# An antibody Fv against a bacterial four helix bundle protein

The starting design was an antibody Fv, with heavy (HC) and light (LC) chains, seated against the helices and adjoining loops of a bacterial four helix bundle protein. All structures and binding effects described here came from computational prediction, with no laboratory measurement.

Target: MPDVVTYRDLDAWSQSMDLVEQCYKVTRSFPADERFGLTSQLRRAACSIPSNVAEGHCRRSTAVYANHVSIALGSHGELETSLDIACRLGMLSKAEKLALDLATASVGRLLSGLHRSLENKIARSIPPRR

Starting design: VH: QVQLVQSGAEVKKPGSSVKVSCKASGGSDGFNLFSWVRQAPGQGLEYLGWIVLDVGIAKYNEKFKGRVTITADKSTSTAYMELSSLRSEDTAVYYCARDLREPGDHYPLAYWGQGTMVTVSS VL: DVVMTQSPLSLPVTLGQPASISCRSSQSLLGSGGNNNLYWFQQRPGQSPRRLIYKASNRASGVPDRFSGSGSGTDFTLKISRVEAEDVGVYYCMQDLDELSTFGQGTKLEIK

Backbone model:
């Protein structure tokens, strides 16, 4: 059978999906008055990561795919910031924060590697002269 | 409603290893941090470390660095603590405990297992 | 490391009388959210520890109202307004300021 690679086969997608689940679980106990504040912000940033990886993977243009991964990297930074805010406000313990930071950093490394790989493909596909 | 059930008592020789399990049942879906605490006979409580079940990340008390390993099996909601190079001083009751998570607050060590007696003797 | 120091280490009390246990930390336990990261546990003879007080002053579910916690920063107190026979055991304070918690030495409460 020919190999079929879907975004579901990407470590960046699968690990970021796990991260989304972890973020939903930890934010379930956030104060109710944060429902439309930090809880919503954090969950949206987390969900944006695998969503952009999947959308970019489904596109036929390597450049469009790379742009979606760049958006995912931006959302990754937003998530890290939201986790910092939650910890400083006492909504995450230091232990919880450490565990989530390590998980988030792992996803960040996968996104950066994927982005670099796509940028290399773009560079190879551009002829030396028009 | 959360219940933590630990594995049974163990008798070990110096230099060997012991692995204690802690299975959680009941309670609501949430972020699961499991802690391990021990108590030597007639002594106080001593914190060993923790694991976040959902992530698989563990942190250890530096006193036990290199001898304690905390792991988890997310599919069975079970945490494990393994202590190697056992000494007579490691004779203790080993407890697991889990946090309570409520809106606005988190509450460490809300639920405790029954304890596992580990006896290290020649 | 945050060092937790309890006093007294042994506390004989007459039934029906009040009891008071002190806990001091080597660092402030007051968090940026205004809550103190201080907890109290009770261990009855032959039993697992049981959480009594969270965030310095809040009683855990099922804890009788004769137990109260107070204090802030580095100095904390657990009070039992009227000691009952079932209150015999060892009481521990604990800090949860950093990534790893530490316990006080314990205070053994006994009935005279």
């Amino acid at each position: 059978m020919p190999d079929v690679v879907t975004y579901r086969d990407l470590d960046a997608w699968s690990q970021s999906m796990d991260l989304v689940e972890q973020c939903y679980k930890v934010t379930r106990s956030f104060p109710a008055d944060e429902r439309f504040g930090l809880t919503s912000q954090l969950r949206r940033a987390a969900c944006s990561i695998p969503s952009n990886v999947a959308e970019g993977h489904c596109r036929r243009s390597t450049a469009v795919y790379a742009n979606h991964v760049s958006i995912a990297l931006g959302s990754h930074g937003e998530l890290e910031t939201s986790l910092d805010i939650a910890c400083r406000l006492g909504m995450l313990s230091k232990a919880e924060k450490l565990a989530l930071d390590l998980a988030t950093a792992s996803v960040g490394r996968l996104l950066s590697g994927l982005h670099r790989s796509l940028e290399n493909k773009i560079a190879r596909s551009i002829p030396p002269r028009r | 409603q959360v219940q933590l059930v630990q594995s049974g008592a163990e008798v070990k020789k110096p230099g060997s290893s012991v692995k204690v399990s802690c299975k959680a049942s009941g309670g609501s879906d949430g972020f699961n941090l499991f802690s391990w605490v021990r108590q030597a006979p007639g002594q106080g409580l001593e914190y060993l470390g923790w694991i976040v079940l959902d992530v698989g990340i563990a942190k250890y008390n530096e006193k036990f660095k290199g001898r304690v390993t905390i792991t988890a099996d997310k599919s069975t909601s079970t945490a494990y603590m393994e202590l190697s190079s056992l000494r007579s001083e490691d004779t203790a009751v080993y407890y697991c405990a889990r946090d309570l998570r409520e809106p606005g607050d988190h509450y460490p060590l809300a639920y405790w297992g029954q304890g596992t007696m580990v006896t290290v003797s020649s | 490391d945050v060092v937790m120091t309890q006093s007294p280490l042994s506390l004989p009390v007459t039934l029906g009388q009040p009891a008071s246990i002190s806990c001091r930390s080597s660092q402030s336990l007051l968090g940026s959210g205004g809550n103190n990261n201080l907890y109290w546990f009770q261990q009855r003879p032959g039993q697992s520890p049981r959480r009594l007080i969270y965030k310095a002053s809040n009683r855990a579910s099922g804890v009788p109202d004769r137990f109260s916690g107070s204090g802030s920063g580095t100095d904390f107190t657990l009070k039992i307004s009227r000691v009952e026979a079932e209150d015999v055991g060892v009481y521990y304070c604990m800090q949860d300021l950093d990534e790893l918690s530490t316990f006080g030495q314990g205070t053994k409460l006994e009935i005279k």

Numbering is sequential along each chain, without an antibody numbering scheme, and residues lacking an HC or LC label belong to the target.

HC Phe31 lay against Lys25, Val26, Glu96 and Leu100, spanning two helices. HC Trp50, HC Val52 and HC Ile57 covered a nonpolar strip from Ala95 to Leu102. Salt bridges joined HC Asp29 to Arg28, HC Asp54 to Lys25, and HC Arg101 to Glu96. Each step was built on, and compared with, the parent sequence, meaning the best design up to that point.

## CDR-H1, CDR-H2 and neighboring loops

Step 1 was HC Gly104→Ser + LC Ser32→Gly. The glycine had shared a backbone hydrogen bond with Ser29, and the serine had bonded to the backbone of Arg88. The pair was evaluated for its effect on binding, and the prediction was unfavorable. No reliable pose emerged, and either bond may have suffered.

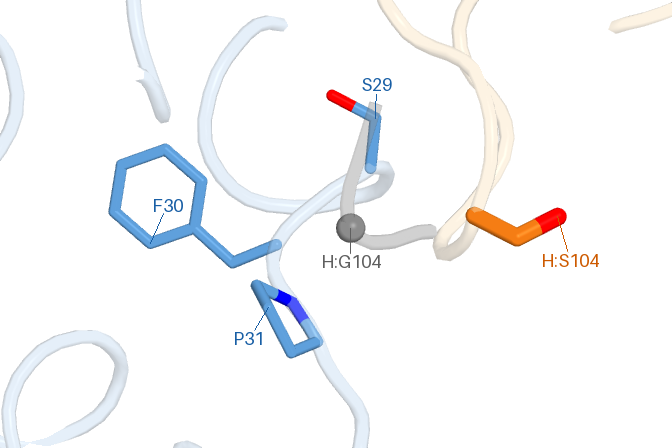
HC Gly104→Ser near target Ser29, Phe30 and Pro31, with the old residue gray, the new one orange and the target blue. Each close-up shows one of several predicted models, with close polar atoms joined by dashes; the description keeps to bonds found in a majority of the models.

Step 2 was HC Asp29→Leu + LC Gly33→Asn. The aspartate had held Arg28 through a salt bridge and a backbone hydrogen bond; the glycine had no stable contact. Once these changes were made, the predicted interaction was strengthened, and both entered the parent sequence. The leucine grazed Arg28 and Ser29, and the asparagine brushed Arg88, Leu89 and Gly90. HC Phe31 and HC Asp54 gained packing, and HC Asp99 no longer sat near the like-charged Glu96. This resettling may have outweighed the loss of the salt bridge and several hydrogen bonds.

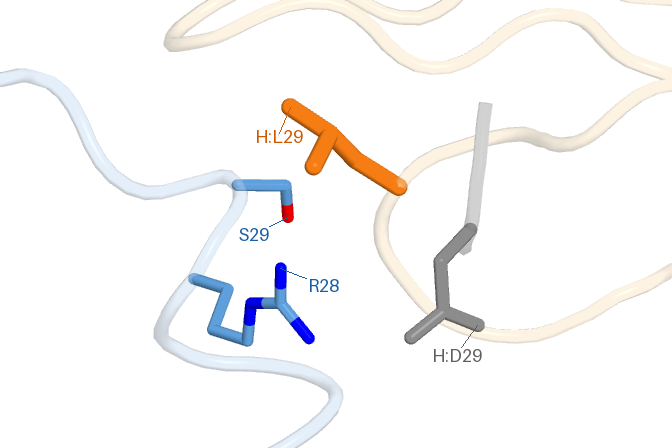
HC Asp29→Leu beside target Arg28 and Ser29, with the old binder overlaid on the new pose.

Step 3, HC Phe31→Asn + LC Asp98→Met, replaced a ring resting on Gln22, Lys25, Glu96 and Leu100 and an aspartate just reaching Lys94. Modeling suggested that the binder lost a great deal of affinity. Its placement was uncertain, but a small polar amide probably could not cover the surface that the ring had.

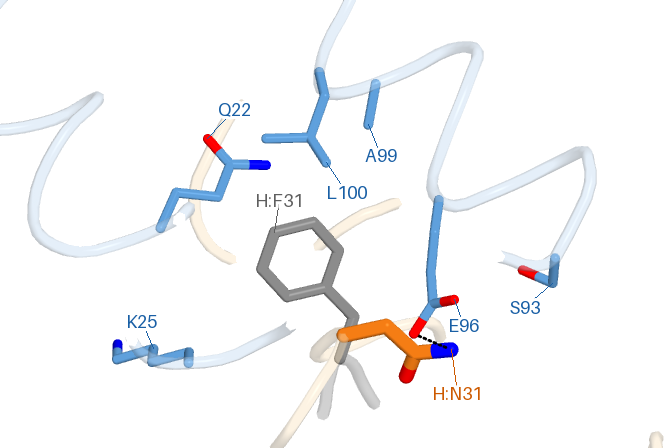
HC Phe31→Asn among target Gln22, Lys25, Glu96 and Leu100.

Step 4, HC Asp54→Ser + LC Asp98→Gly, replaced the salt-bridge partner of Lys25 and the aspartate beside Lys94. When it came to this pair, predicted binding got worse. The serine made no lasting contact, and HC Phe31 slipped off Lys25 and Leu100. Lys94 gained a backbone hydrogen bond with the glycine and a salt bridge with LC Asp96, apparently too little to compensate.

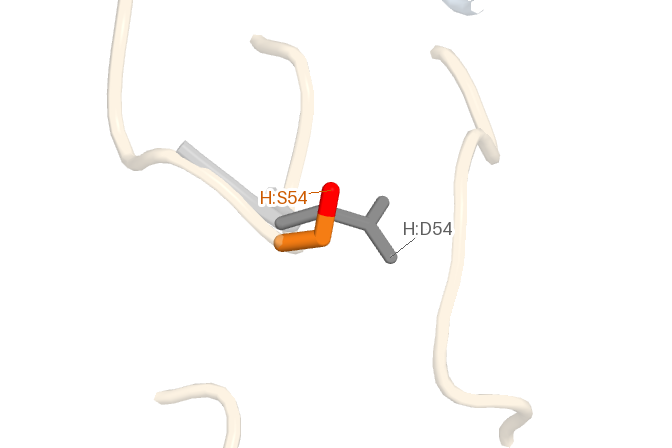
HC Asp54→Ser, with the old binder overlaid on the new pose and no target residue near enough to draw.

Step 5, HC Phe31→Thr + HC Gly104→Leu, altered the helix-spanning ring and the glycine bonded to Ser29. Bearing these changes, the binder was predicted to bind far less strongly. It could not be placed reliably; lost aromatic packing and crowding near Ser29 were both plausible causes.

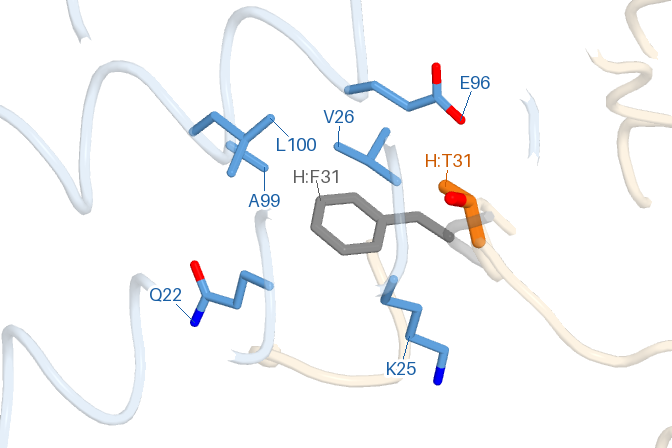
HC Phe31→Thr near target Gln22, Lys25, Val26, Glu96 and Leu100, overlaid on the parent's pose.

Step 6, HC Phe31→Val + HC Asp54→Tyr, removed the same ring and the charge paired with Lys25. With these changes, affinity was expected to decrease sharply. The pose was unresolved. Valine, although hydrophobic, may have been too short, and tyrosine could not supply a salt bridge.

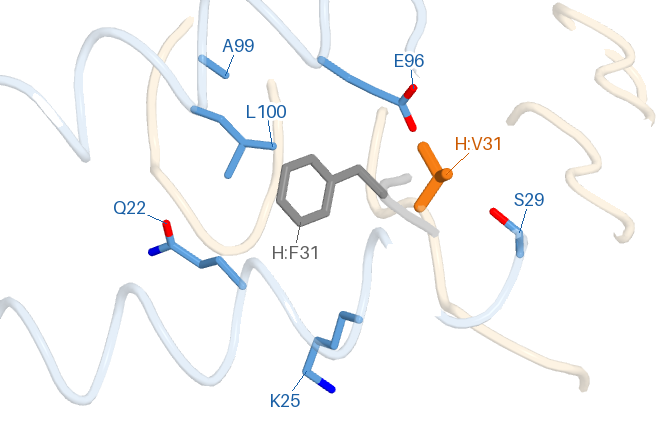
HC Phe31→Val among target Gln22, Lys25, Glu96 and Leu100.

Step 7 was HC Gly30→Leu + HC Val55→Tyr. The glycine had skimmed Lys25, Val26 and Ser29, while the valine leaned on Gln22. The computed verdict on binding was strongly unfavorable. With no dependable structure, crowding by the larger side chains remained only a guess.

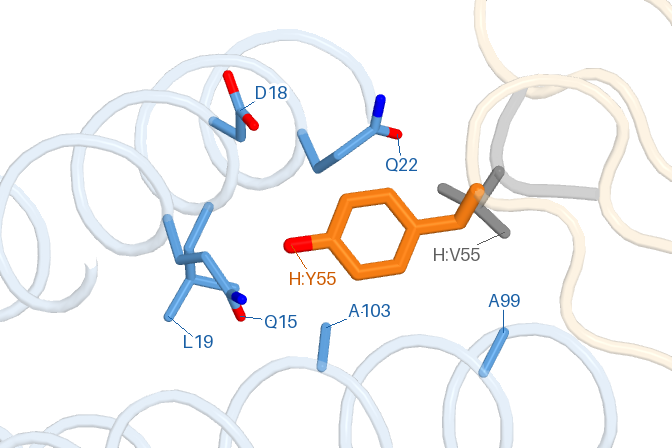
HC Val55→Tyr near target Asp18, Leu19, Gln22 and Ala99.

Step 8, HC Gly30→Gln + HC Glu102→Tyr, changed that glycine and a glutamate lightly touching Ser29. Once both were made, the modeled interaction was undermined. The glutamine lay against Lys25 and hydrogen-bonded to it, while the tyrosine only grazed Ser29. Packing shifted from Ala95, Ala99 and Leu100 toward Lys94 and Leu98, perhaps costing more than the new bond returned.

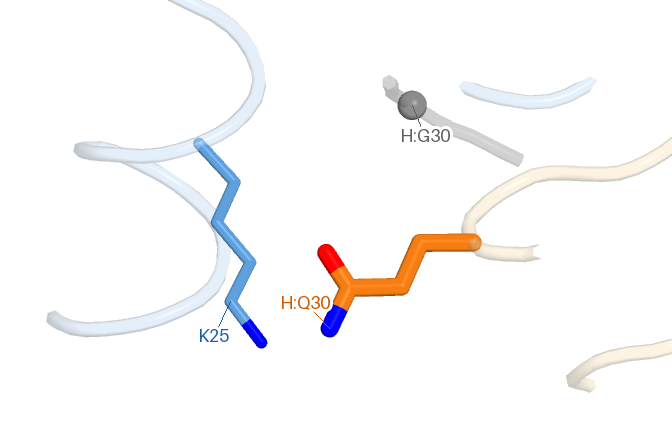
HC Gly30→Gln beside target Lys25, with the old binder overlaid on the new pose.

## CDR-H3 and the surfaces around Ser29 and Ser93

Step 9 was HC Arg101→Glu + HC His106→Gln. The arginine had paired with Glu96 and hydrogen-bonded to Ser29 and the Met91 backbone; the histidine had rested on Ser93. Modeling suggested a large loss of affinity. No trustworthy pose was found, but an acid facing Glu96 would likely have turned attraction into repulsion.

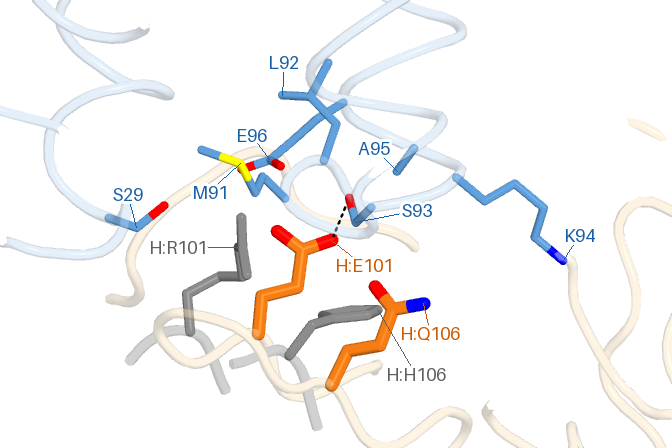
HC Arg101→Glu + HC His106→Gln near target Ser29, Met91, Ser93 and Glu96.

Step 10, HC Ile57→Thr + HC His106→Tyr, replaced an isoleucine touching Ala99 and Leu102 and the histidine on Ser93. For this pair, predicted binding got better, and both changes joined the parent sequence. The threonine kept only Ala99, the tyrosine stayed on Ser93, and HC Arg101 lost its packing against Glu96. These contacts did not explain the gain.

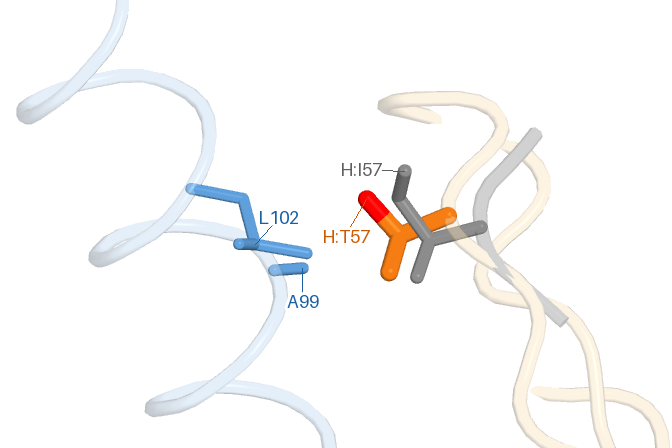
HC Ile57→Thr beside target Ala99 and Leu102.

Step 11, HC Pro103→Ser + HC Gly104→Ser, changed a proline brushing Ser29 and Phe30 and the glycine bonded to Ser29. Bearing both serines, the binder was predicted to bind far less strongly. HC Ser103 kept the light contacts, but HC Ser104 merely grazed Ser29 and Pro31, without the backbone bond. HC Leu29 also lost packing on Ser29. The loop's fit may have depended on proline's rigidity, glycine's unusual backbone freedom, or both.

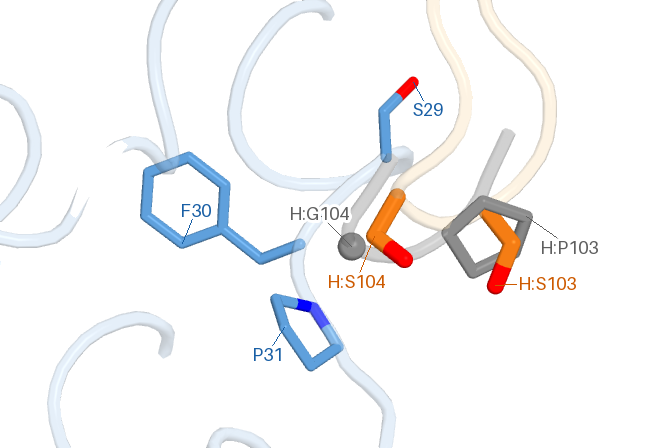
HC Pro103→Ser + HC Gly104→Ser beside target Ser29, Phe30 and Pro31.

Step 12 was HC Glu102→Asp + LC Glu99→Lys. The first glutamate had just reached Ser29, and the second Lys94 and Leu98. With these changes, affinity was expected to decrease. The aspartate still brushed Ser29, and the lysine settled on Leu98, where its charge may have been unwelcome so near Lys94.

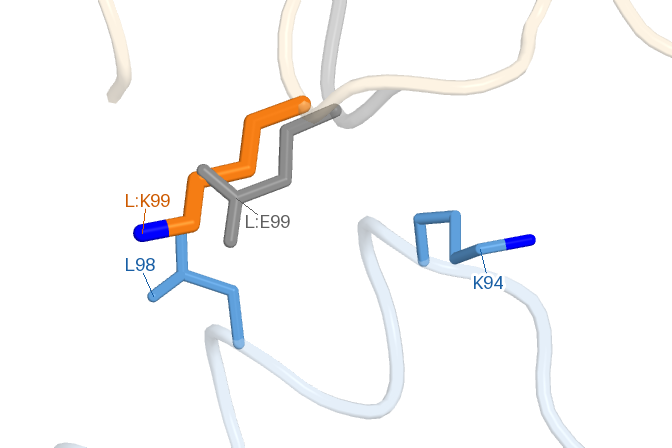
LC Glu99→Lys beside target Lys94 and Leu98.

Step 13, HC Leu33→Met + HC Gly104→Ile, replaced a leucine lying on Ala95 and the backbone partner of Ser29. The effect on binding was evaluated, and the prediction was strongly unfavorable. No convincing pose resulted; branched isoleucine probably fitted poorly in the glycine's place, though the methionine could have contributed.

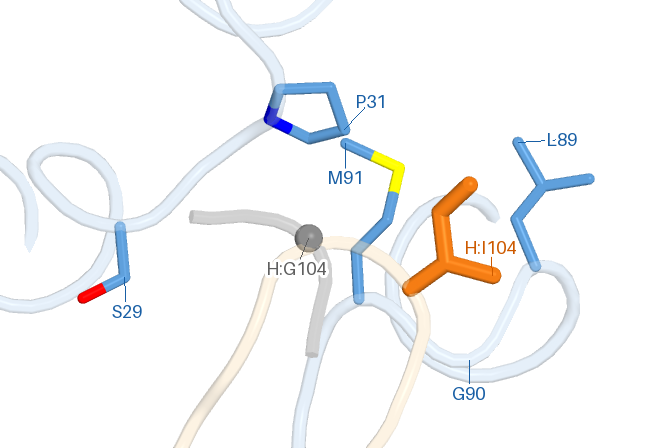
HC Gly104→Ile near target Ser29, Pro31, Leu89, Gly90 and Met91.

Step 14, HC Leu33→Thr + LC Glu99→Thr, changed the leucine on Ala95 and the glutamate near Lys94 and Leu98. Once these were made, the predicted interaction was strengthened, and both passed into the parent sequence. HC Thr33 only skimmed Ala95 and Glu96, while LC Thr99 nestled against Lys94. That closer fit may have helped, but neither change was tested alone.

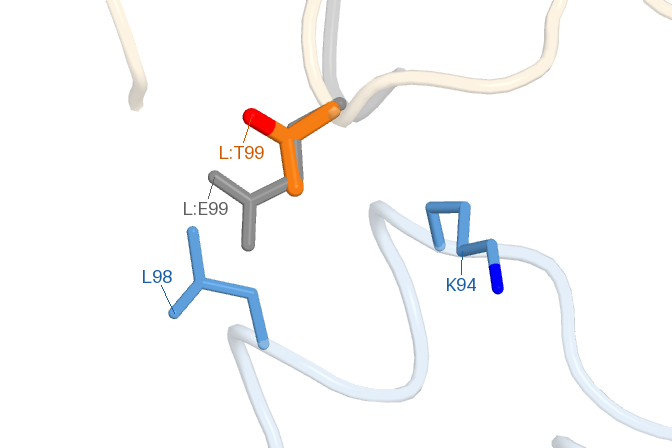
LC Glu99→Thr beside target Lys94 and Leu98.

## Around the charges of Glu96 and Lys25

Step 15 was HC Asp99→Gly + HC Tyr106→Trp. In this parent sequence the aspartate again sat near Glu96, and the tyrosine lay on Ser93. Modeling suggested that the binder lost affinity. The glycine had no stable contact, and the tryptophan kept Ser93. Removing a like charge should have helped, so the contacts left this result unexplained.

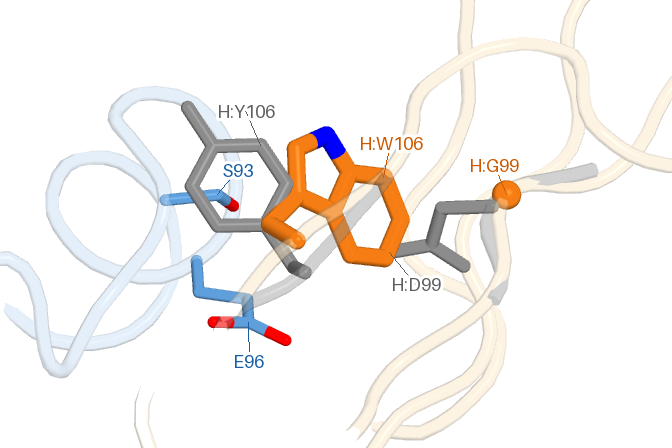
HC Asp99→Gly + HC Tyr106→Trp near target Ser93 and Glu96.

Step 16, HC Arg101→Tyr + HC Gly104→Ala, replaced the arginine holding Glu96 and the Met91 backbone, and the glycine bonded to Ser29. In this case, predicted binding got much worse. The binder's position was uncertain. Losing the salt bridge was a likely cause, and even alanine's methyl group may have disturbed the loop.

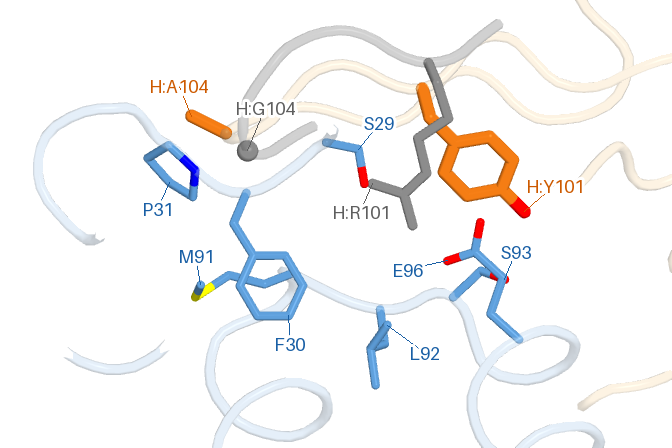
HC Arg101→Tyr + HC Gly104→Ala near target Ser29, Pro31, Met91 and Glu96, overlaid on the parent's pose.

Step 17, HC Leu29→Tyr + HC Asp54→Leu, changed a leucine by now resting on Arg28 and Ser29 and the aspartate paired with Lys25. Bearing these changes, the binder was predicted to bind far less strongly. The tyrosine found no lasting contact. HC Leu54 lay against Gln22 and Lys25 without a salt bridge, while HC Phe31 lost both residues, suggesting that the ring had been displaced.

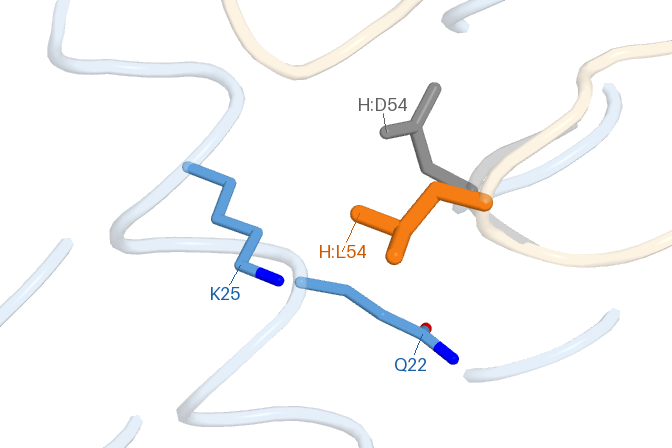
HC Asp54→Leu beside target Gln22 and Lys25.

## The whole interface

The best design came from step 14 and was predicted to bind far better than the start. It carried HC Asp29→Leu + HC Leu33→Thr + HC Ile57→Thr + HC His106→Tyr + LC Gly33→Asn + LC Glu99→Thr.

Final design: VH: QVQLVQSGAEVKKPGSSVKVSCKASGGSLGFNTFSWVRQAPGQGLEYLGWIVLDVGTAKYNEKFKGRVTITADKSTSTAYMELSSLRSEDTAVYYCARDLREPGDYYPLAYWGQGTMVTVSS VL: DVVMTQSPLSLPVTLGQPASISCRSSQSLLGSNGNNNLYWFQQRPGQSPRRLIYKASNRASGVPDRFSGSGSGTDFTLKISRVEAEDVGVYYCMQDLDTLSTFGQGTKLEIK

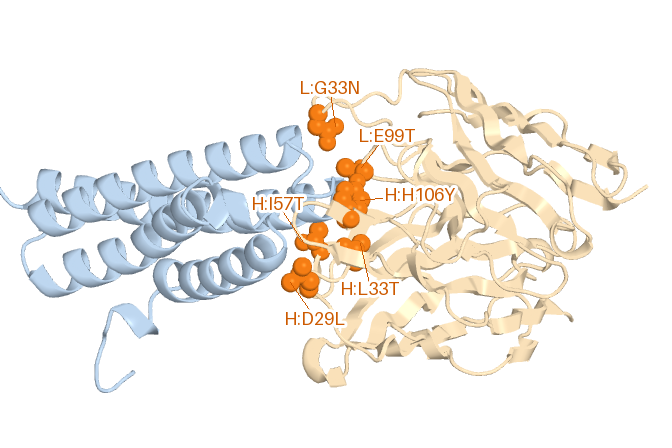
The final complex, with the target pale blue, the binder pale orange and side chains differing from the start as orange spheres.

Because changes came in pairs, preferences at single positions remained inferences. The predictions favored an aromatic ring at HC 31 spanning the helices, an acid at HC 54 for Lys25, arginine at HC 101 for Glu96 and the Met91 backbone, and glycine at HC 104 for the backbone bond to Ser29. Hydrophobic HC Trp50, HC Val52 and HC Val55 together covered Ala95, Leu98 and Ala99.

Around that core, the predictions favored leucine at HC 29, tyrosine at HC 106, asparagine at LC 33, and small, neutral threonines at HC 33, HC 57 and LC 99. They argued against shrinking HC Phe31, removing the charge of HC Asp54 or HC Arg101, placing a positive charge beside Lys94, or adding a side chain at HC Gly30 or HC Gly104.